Sequence changes in a minibinder against a Clostridium RinA family phage transcriptional regulator

Target, RinA family protein: MGELKRFSRSDDKNNKLYHNTKLLLKLYPKVIWRIDNEVLCIQEEVSEYGVKSINEYIDIFDEQITQSKIEENLQDLTYSNCIIRILDKSFDILKRYPEVGELYYSILRYSYLEKEKYKENYILEHLAISRSTYFRVKKEAINLLSTIIWGYEIPKVINMFEDNKQI

Starting minibinder: SLLEKAYKKYKGDLKPLSSFVNKEMLQVAFGSDDEIIKEGEEFLELARKYGKESKSSEEEKKEFFKLLDKFERVIEKVKSQ

Here is the predicted structure of the unmutated complex.
Amino acid sequence: MGELKRFSRSDDKNNKLYHNTKLLLKLYPKVIWRIDNEVLCIQEEVSEYGVKSINEYIDIFDEQITQSKIEENLQDLTYSNCIIRILDKSFDILKRYPEVGELYYSILRYSYLEKEKYKENYILEHLAISRSTYFRVKKEAINLLSTIIWGYEIPKVINMFEDNKQI
Amino acid sequence: SLLEKAYKKYKGDLKPLSSFVNKEMLQVAFGSDDEIIKEGEEFLELARKYGKESKSSEEEKKEFFKLLDKFERVIEKVKSQ
């Protein structure tokens, strides 16, 4: 029971988290633009029409979430702010990863984080890497970023809000 | 500030203010830079002032201050990381 079941669950979970991380990366510049343009106006309106509890916001970070739940909740400015903050912290951690962290971050920055769409050839030339290195290292960077976000930073935040009989 | 607008809009009722406290506490928990922490501390100070000034029941005030105590603990946890 454990071998087949464990393999299926582990791979499905890791694939889902990888794709959720990639989705957040793709949406990052759009979310930043929205936050910059809506902070002054919409936050007050959102509080009138449906203020979520702490548990509701935390539950969105369930490891089993779907792409549609992420996109749906990015309409909520509070959720969007939380996502950007955890991403920015996770980028700093990724960047400091020994030996390869700066390369990982540079690849993700040019691939996803800038408002300008850089063509692949420009990225390869600017970073002085081969095409095969680019795709291999990009996948490695997303996997490491996924581990940082979902394995460390989100659990730390969730633990701050647990009913704390020891803290 | 949004907290001040909410306090005035809801005529000092602490229940809707709790929602704004929850939102600010979340943003502090997900952020970790000094500016965010300082903003959270200033928000907490103002929220305590409104909790004291509110004409809500003692039961509602007690629940509100329990929430603010939780927020203070979240701030301390963030600062210790």

All structures and outcomes below were predicted by computation, and none came from measurement.

Step 1. The binder swaps K5R+S32G left predicted binding about where it had been. In helix 1, K5 had no consistent partner, and arginine only grazed target I42. Loop residue S32 had rested against target K89, a contact that glycine gave up. Elsewhere, binder K9 met target V46, while binder Q27 lost a backbone hydrogen bond with target R85. The gains and losses may have offset each other, and the starting design remained the reference.

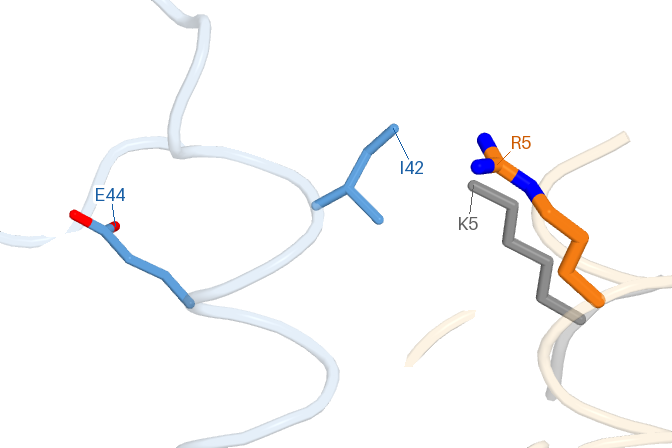
The K5R swap with target I42 and E44, showing the old side chain in gray, the new one in orange and target residues in blue. Each close-up shows one of several predicted models, with close polar atoms joined by dashes; a bond that most other predictions lack is treated as absent in the text.

Step 2. With L2A+L26I+A29V, the design was predicted to bind more weakly. Shortening L2 in helix 1 removed its contact with target Q43. In helix 2, I26 kept leucine's target partners I54, Y57 and F161, and V29 reached target V157 and M160 as well as F161. The binder shifted, gaining hydrogen bonds from its K77 to the target backbone but losing the one with target R85. Two β-branched residues may have suited the helix poorly, although no swap was tested alone. None was kept.

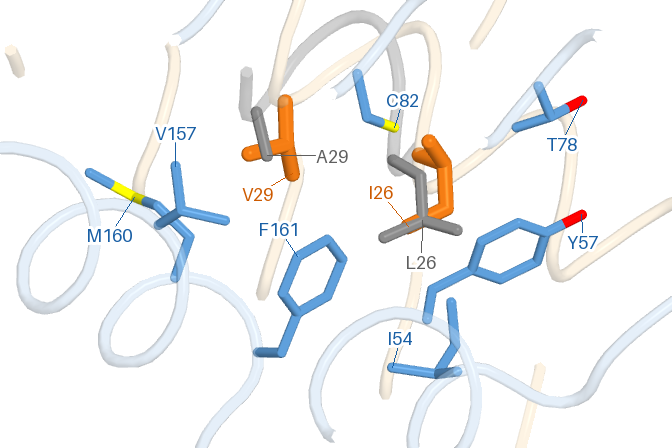
The L26I and A29V swaps with target I54, Y57, V157, M160 and F161.

Step 3. S19Q+Q27L+V78A was predicted to bind more tightly. In helix 2, L27 kept the backbone hydrogen bond with target R85 and also lay against that residue, plausibly because leucine suits the aliphatic stem of arginine. Q19, in the same helix, still touched target V51, and A78 in helix 4 still touched target M160. Binder K77 gained a hydrogen bond to the backbone of target N159. The credit could not be divided among the swaps, and all three entered the new reference.

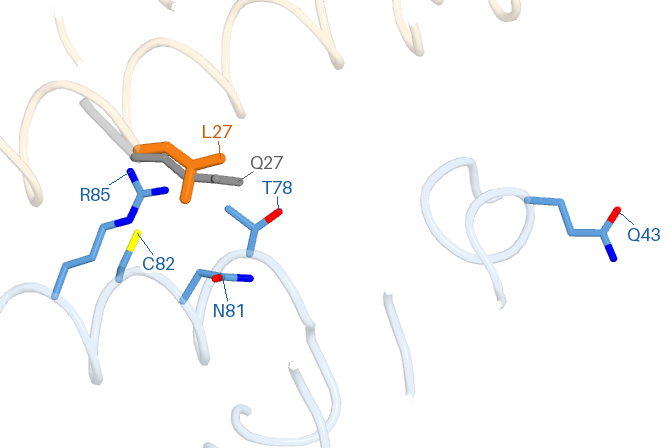
The Q27L swap with target T78, N81, C82 and R85.

Step 4. Y10D+L26F+K77E made the design far less likely to bind, by the model. No reliable placement emerged, so only the old contacts could be read. Y10 in helix 1 had leaned on target V46, and L26 had occupied a hydrophobic patch. K77 in helix 4 had touched target M160 and hydrogen-bonded to the backbone of target N159 and E162. Aspartate is a poor partner for valine, and glutamate cannot donate hydrogen bonds to backbone carbonyls, but the loss could not be assigned to one swap. The reference was retained.

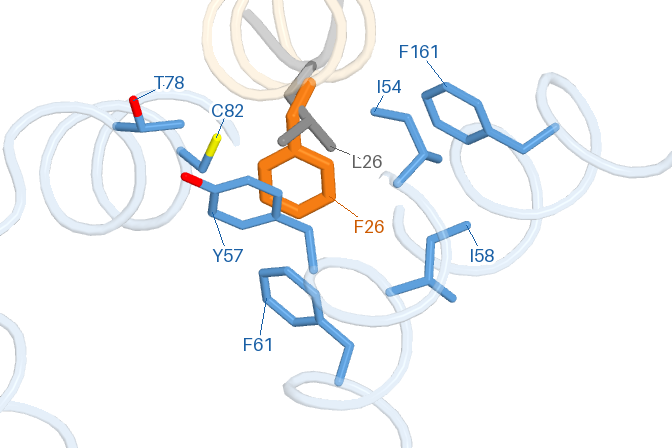
The L26F swap with target I54, Y57, F61 and F161.

Step 5. The single swap G31A weakened predicted binding and was dropped. Glycine, late in helix 2, had been in marginal contact with target R85, and alanine was just as marginal against target K89. These contacts did not explain the result.

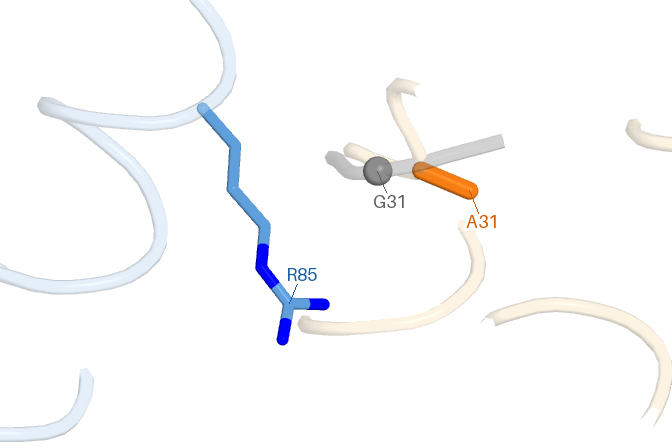
The G31A swap with target R85.

Step 6. By the model, S32D+K70N was less likely to bind than the reference. In the loop, aspartate turned a faint contact with target K89 into a salt bridge. In helix 4, K70 had brushed target F161 and D163, whereas asparagine settled against target N164. Binder L2 also picked up target V46. The added contacts gave no clear reason for the decline, and neither swap was kept.

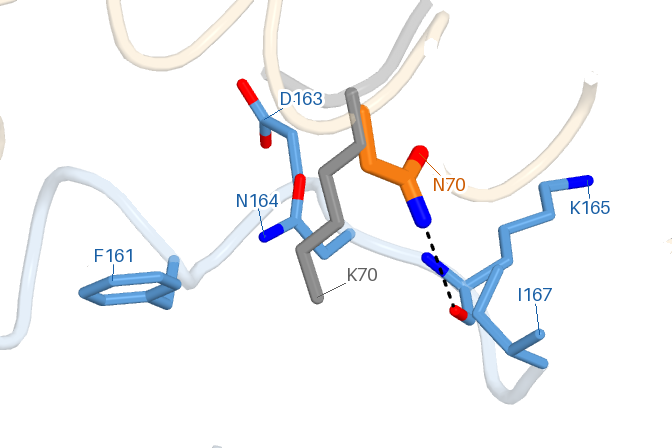
The K70N swap with target F161, D163 and N164.

Step 7. L2W made no appreciable difference to predicted binding. Leucine had only skimmed target E45, and tryptophan did no more at target E44, suggesting that this end of helix 1 had little opportunity to bury a large ring. Binder Q81 gained a contact with target K156, while binder K23 lost one with target V51. The reference stayed as it was.

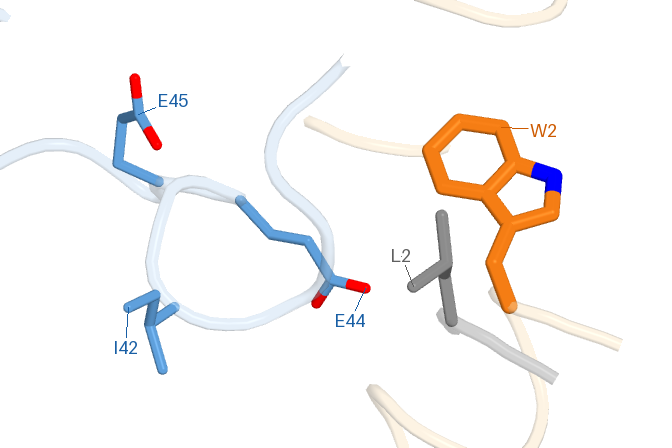
The L2W swap with target I42, E44 and E45.

Step 8. The design carrying L27A+G31R+A78Q was predicted to bind far more weakly. A27 scarcely reached target R85, losing both leucine's packing and the backbone hydrogen bond. R31 lay against that same arginine, bringing two positive charges together, while Q78 still touched target M160. Binder I36 and K23 lost contacts with target R85 and V51, respectively, although binder N22 gained a hydrogen bond to the backbone of target K52. Poorer packing and repulsion around target R85 were the likely causes, and the swaps were discarded.

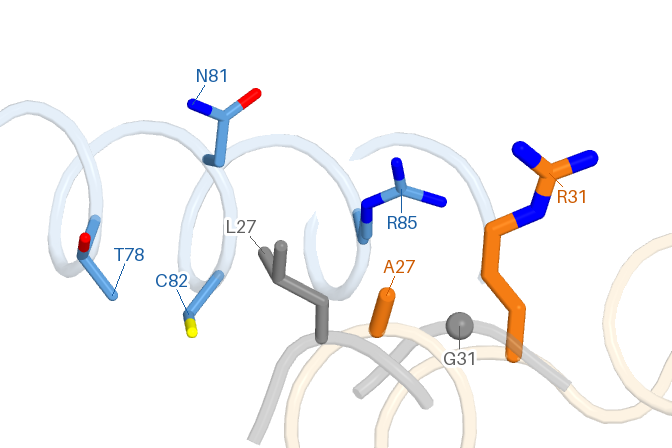
The L27A and G31R swaps with target T78, N81, C82 and R85.

Step 9. Q19S+L27Q, which restored two starting residues, was predicted to bind more weakly. S19 still touched target V51, but Q27 lost leucine's hold on target R85 and only grazed target T78, N81 and C82. Binder K23 also parted from target T78, and binder I36 from target R85. V78A alone therefore did not reproduce the gain of step 3. The contacts pointed to L27, although its effect was not separated from that of Q19, and both stayed in the reference.

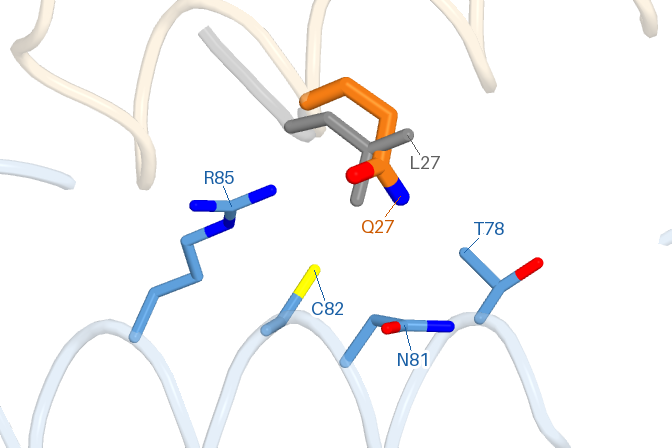
The L27Q swap with target T78, N81, C82 and R85.

Step 10. F30W alone left the design far less likely to bind, by the model. F30 in helix 2 had nestled among target F61, C82, I86 and V157, and with tryptophan the binder could not be placed with confidence. This hydrophobic pocket probably could not accommodate the larger indole ring. Phenylalanine was retained.

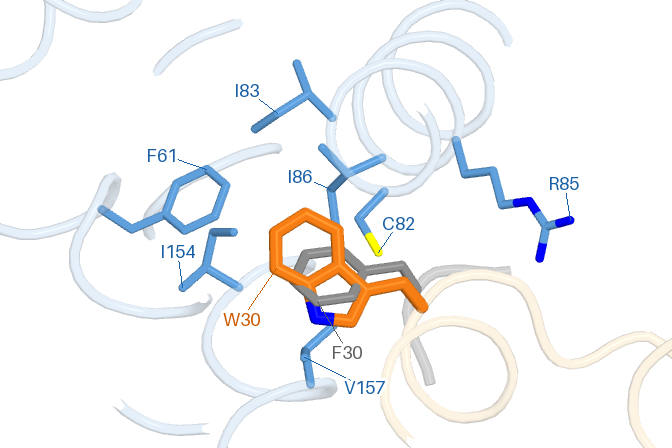
The F30W swap with target F61, C82, I86 and V157.

Step 11. The model rated N22S+F30I far less likely to bind. No dependable complex was obtained, and neither swap was kept. N22 in helix 2 had touched target I54, which the shorter serine might not reach. Isoleucine kept position 30 hydrophobic but replaced a flat ring with a smaller, branched group. Together with step 10, this suggested a pocket selective for the shape of phenylalanine, although N22S may have contributed.

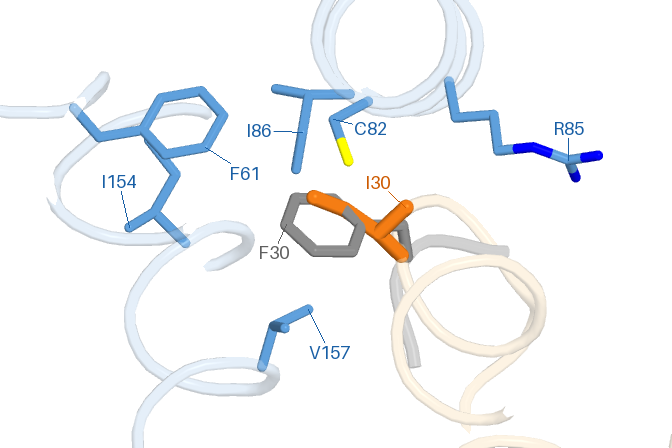
The F30I swap with target F61, C82, I86 and V157.

Step 12. With A6M+L26F, the design was predicted to bind more tightly. A6 in helix 1 had lacked a regular partner, whereas methionine reached target E44. F26 kept target I54, Y57 and F161 and added V51 and S53, consistent with a broader ring covering more of the patch. As the binder shifted, its K5 formed a salt bridge with target E44, and its Q19 met target V46 and hydrogen-bonded to the backbone of target S47. Binder N22 lost target I54, and binder F30 lost target F61. Both swaps joined the reference, their separate effects unresolved. Because F26 was accommodated here, the acidic swaps became the likelier causes of the loss in step 4.

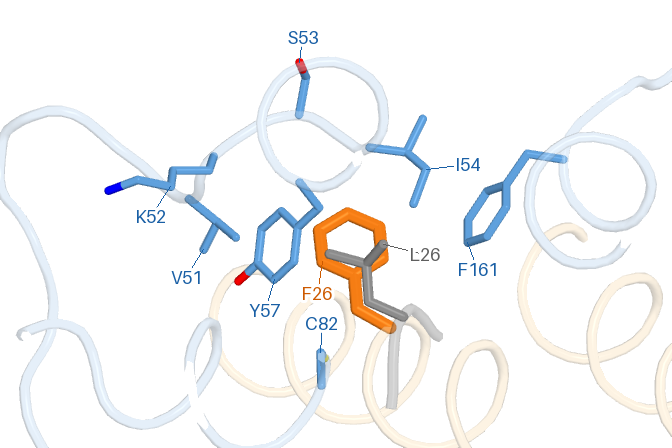
The L26F swap with target V51, S53, I54, Y57 and F161.

Step 13. P16V tightened predicted binding and was carried into the reference. Proline and valine both touched target V46 from helix 2, so the new contacts arose elsewhere: binder F26 reached target K52, and binder S32 hydrogen-bonded to target K89. Removing proline's backbone constraint may have let the helix settle better while keeping a nonpolar group beside the target valine.

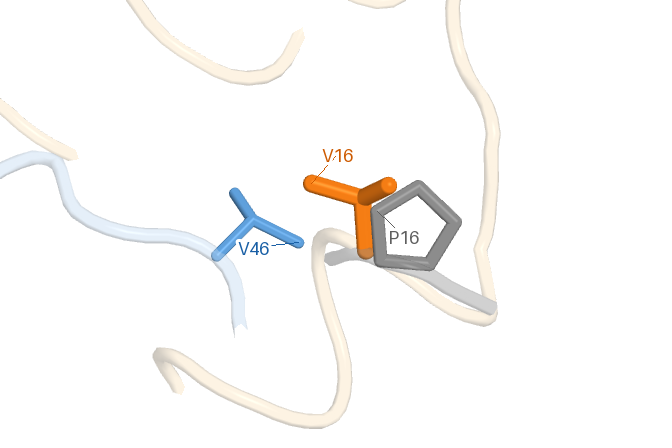
The P16V swap with target V46.

Step 14. S32D, this time alone, was predicted to bind far more weakly. The loop's hydrogen bond with target K89 became a salt bridge, but contacts elsewhere disappeared. Binder Q19 lost target V46, binder F30 lost target Y57, and binder Q81 lost its hydrogen bond to the backbone of target K156. Aspartate may have disturbed the loop and neighboring helices at a cost that the charge pair could not repay, a reading that also fitted step 6. Serine was retained.

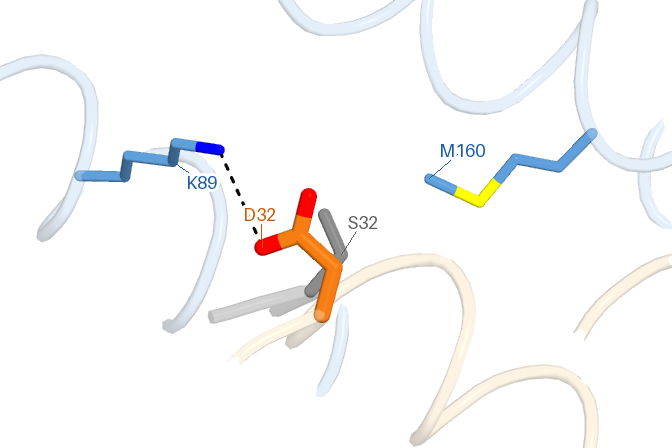
The S32D swap with target K89 and M160.

Step 15. Y10A+Q19E+M25Y was far less likely to bind, by the model, which found no convincing arrangement of the two chains. Y10 had covered target V46, and M25 in helix 2 had touched target F161. Q19 had contacted target V46, S47 and V51, with a hydrogen bond to the S47 backbone. Losing a ring at position 10, exchanging a hydrogen-bond donor for a charge at 19, or crowding at 25 could each have mattered. The swaps were not kept.

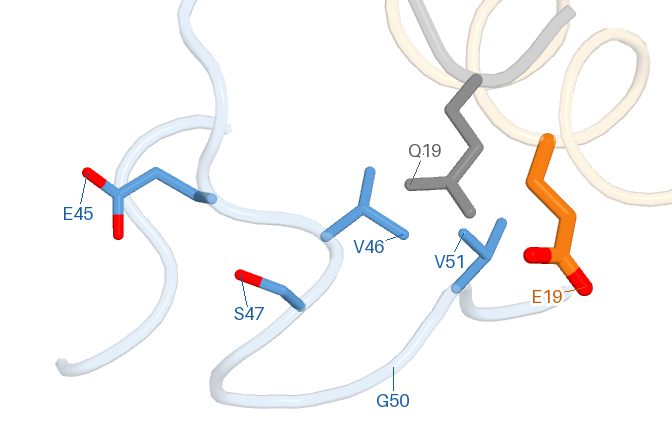
The Q19E swap with target V46, S47 and V51.

The best design was the reference from step 13, carrying A6M+P16V+S19Q+L26F+Q27L+V78A. It was predicted to bind far more tightly than the starting design, and its interface was modelled with confidence.

Final minibinder: SLLEKMYKKYKGDLKVLSQFVNKEMFLVAFGSDDEIIKEGEEFLELARKYGKESKSSEEEKKEFFKLLDKFERVIEKAKSQ

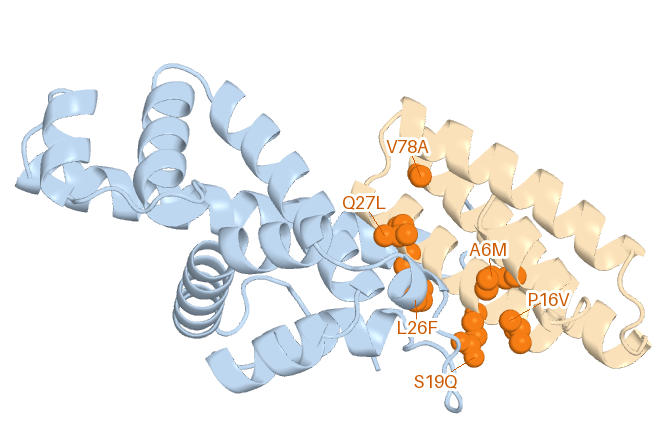
The final complex, with the target in pale blue, the binder in pale orange and side chains that differ from the start as orange spheres.

Overall, the predictions favored a hydrophobic center on binder helix 2: F26 against target I54, Y57 and F161, L27 along target R85, and F30 among target I54, Y57, C82, I86 and V157. On one side, binder Y10, V16, Q19 and F20 surrounded target V46, with the neutral amide of Q19 bonding to the target backbone, while binder K5 and M6 engaged target E44. On the other, nonpolar binder residues M25, A29, V74 and A78 covered target M160 and F161. Hydrogen bonds from binder K77 and Q81 to the target backbone, and from a small, neutral S32 to target K89, completed the interface. Many of these roles rested on modelled contacts or grouped swaps rather than isolated tests.

The predictions disfavored tryptophan at binder position 30, alanine at 31 and aspartate at 32, despite its salt bridge. With less certainty, they also argued against isoleucine at 30, a short or polar residue at 27, a positive charge beside target R85, and acidic residues at binder positions 10, 19 and 77.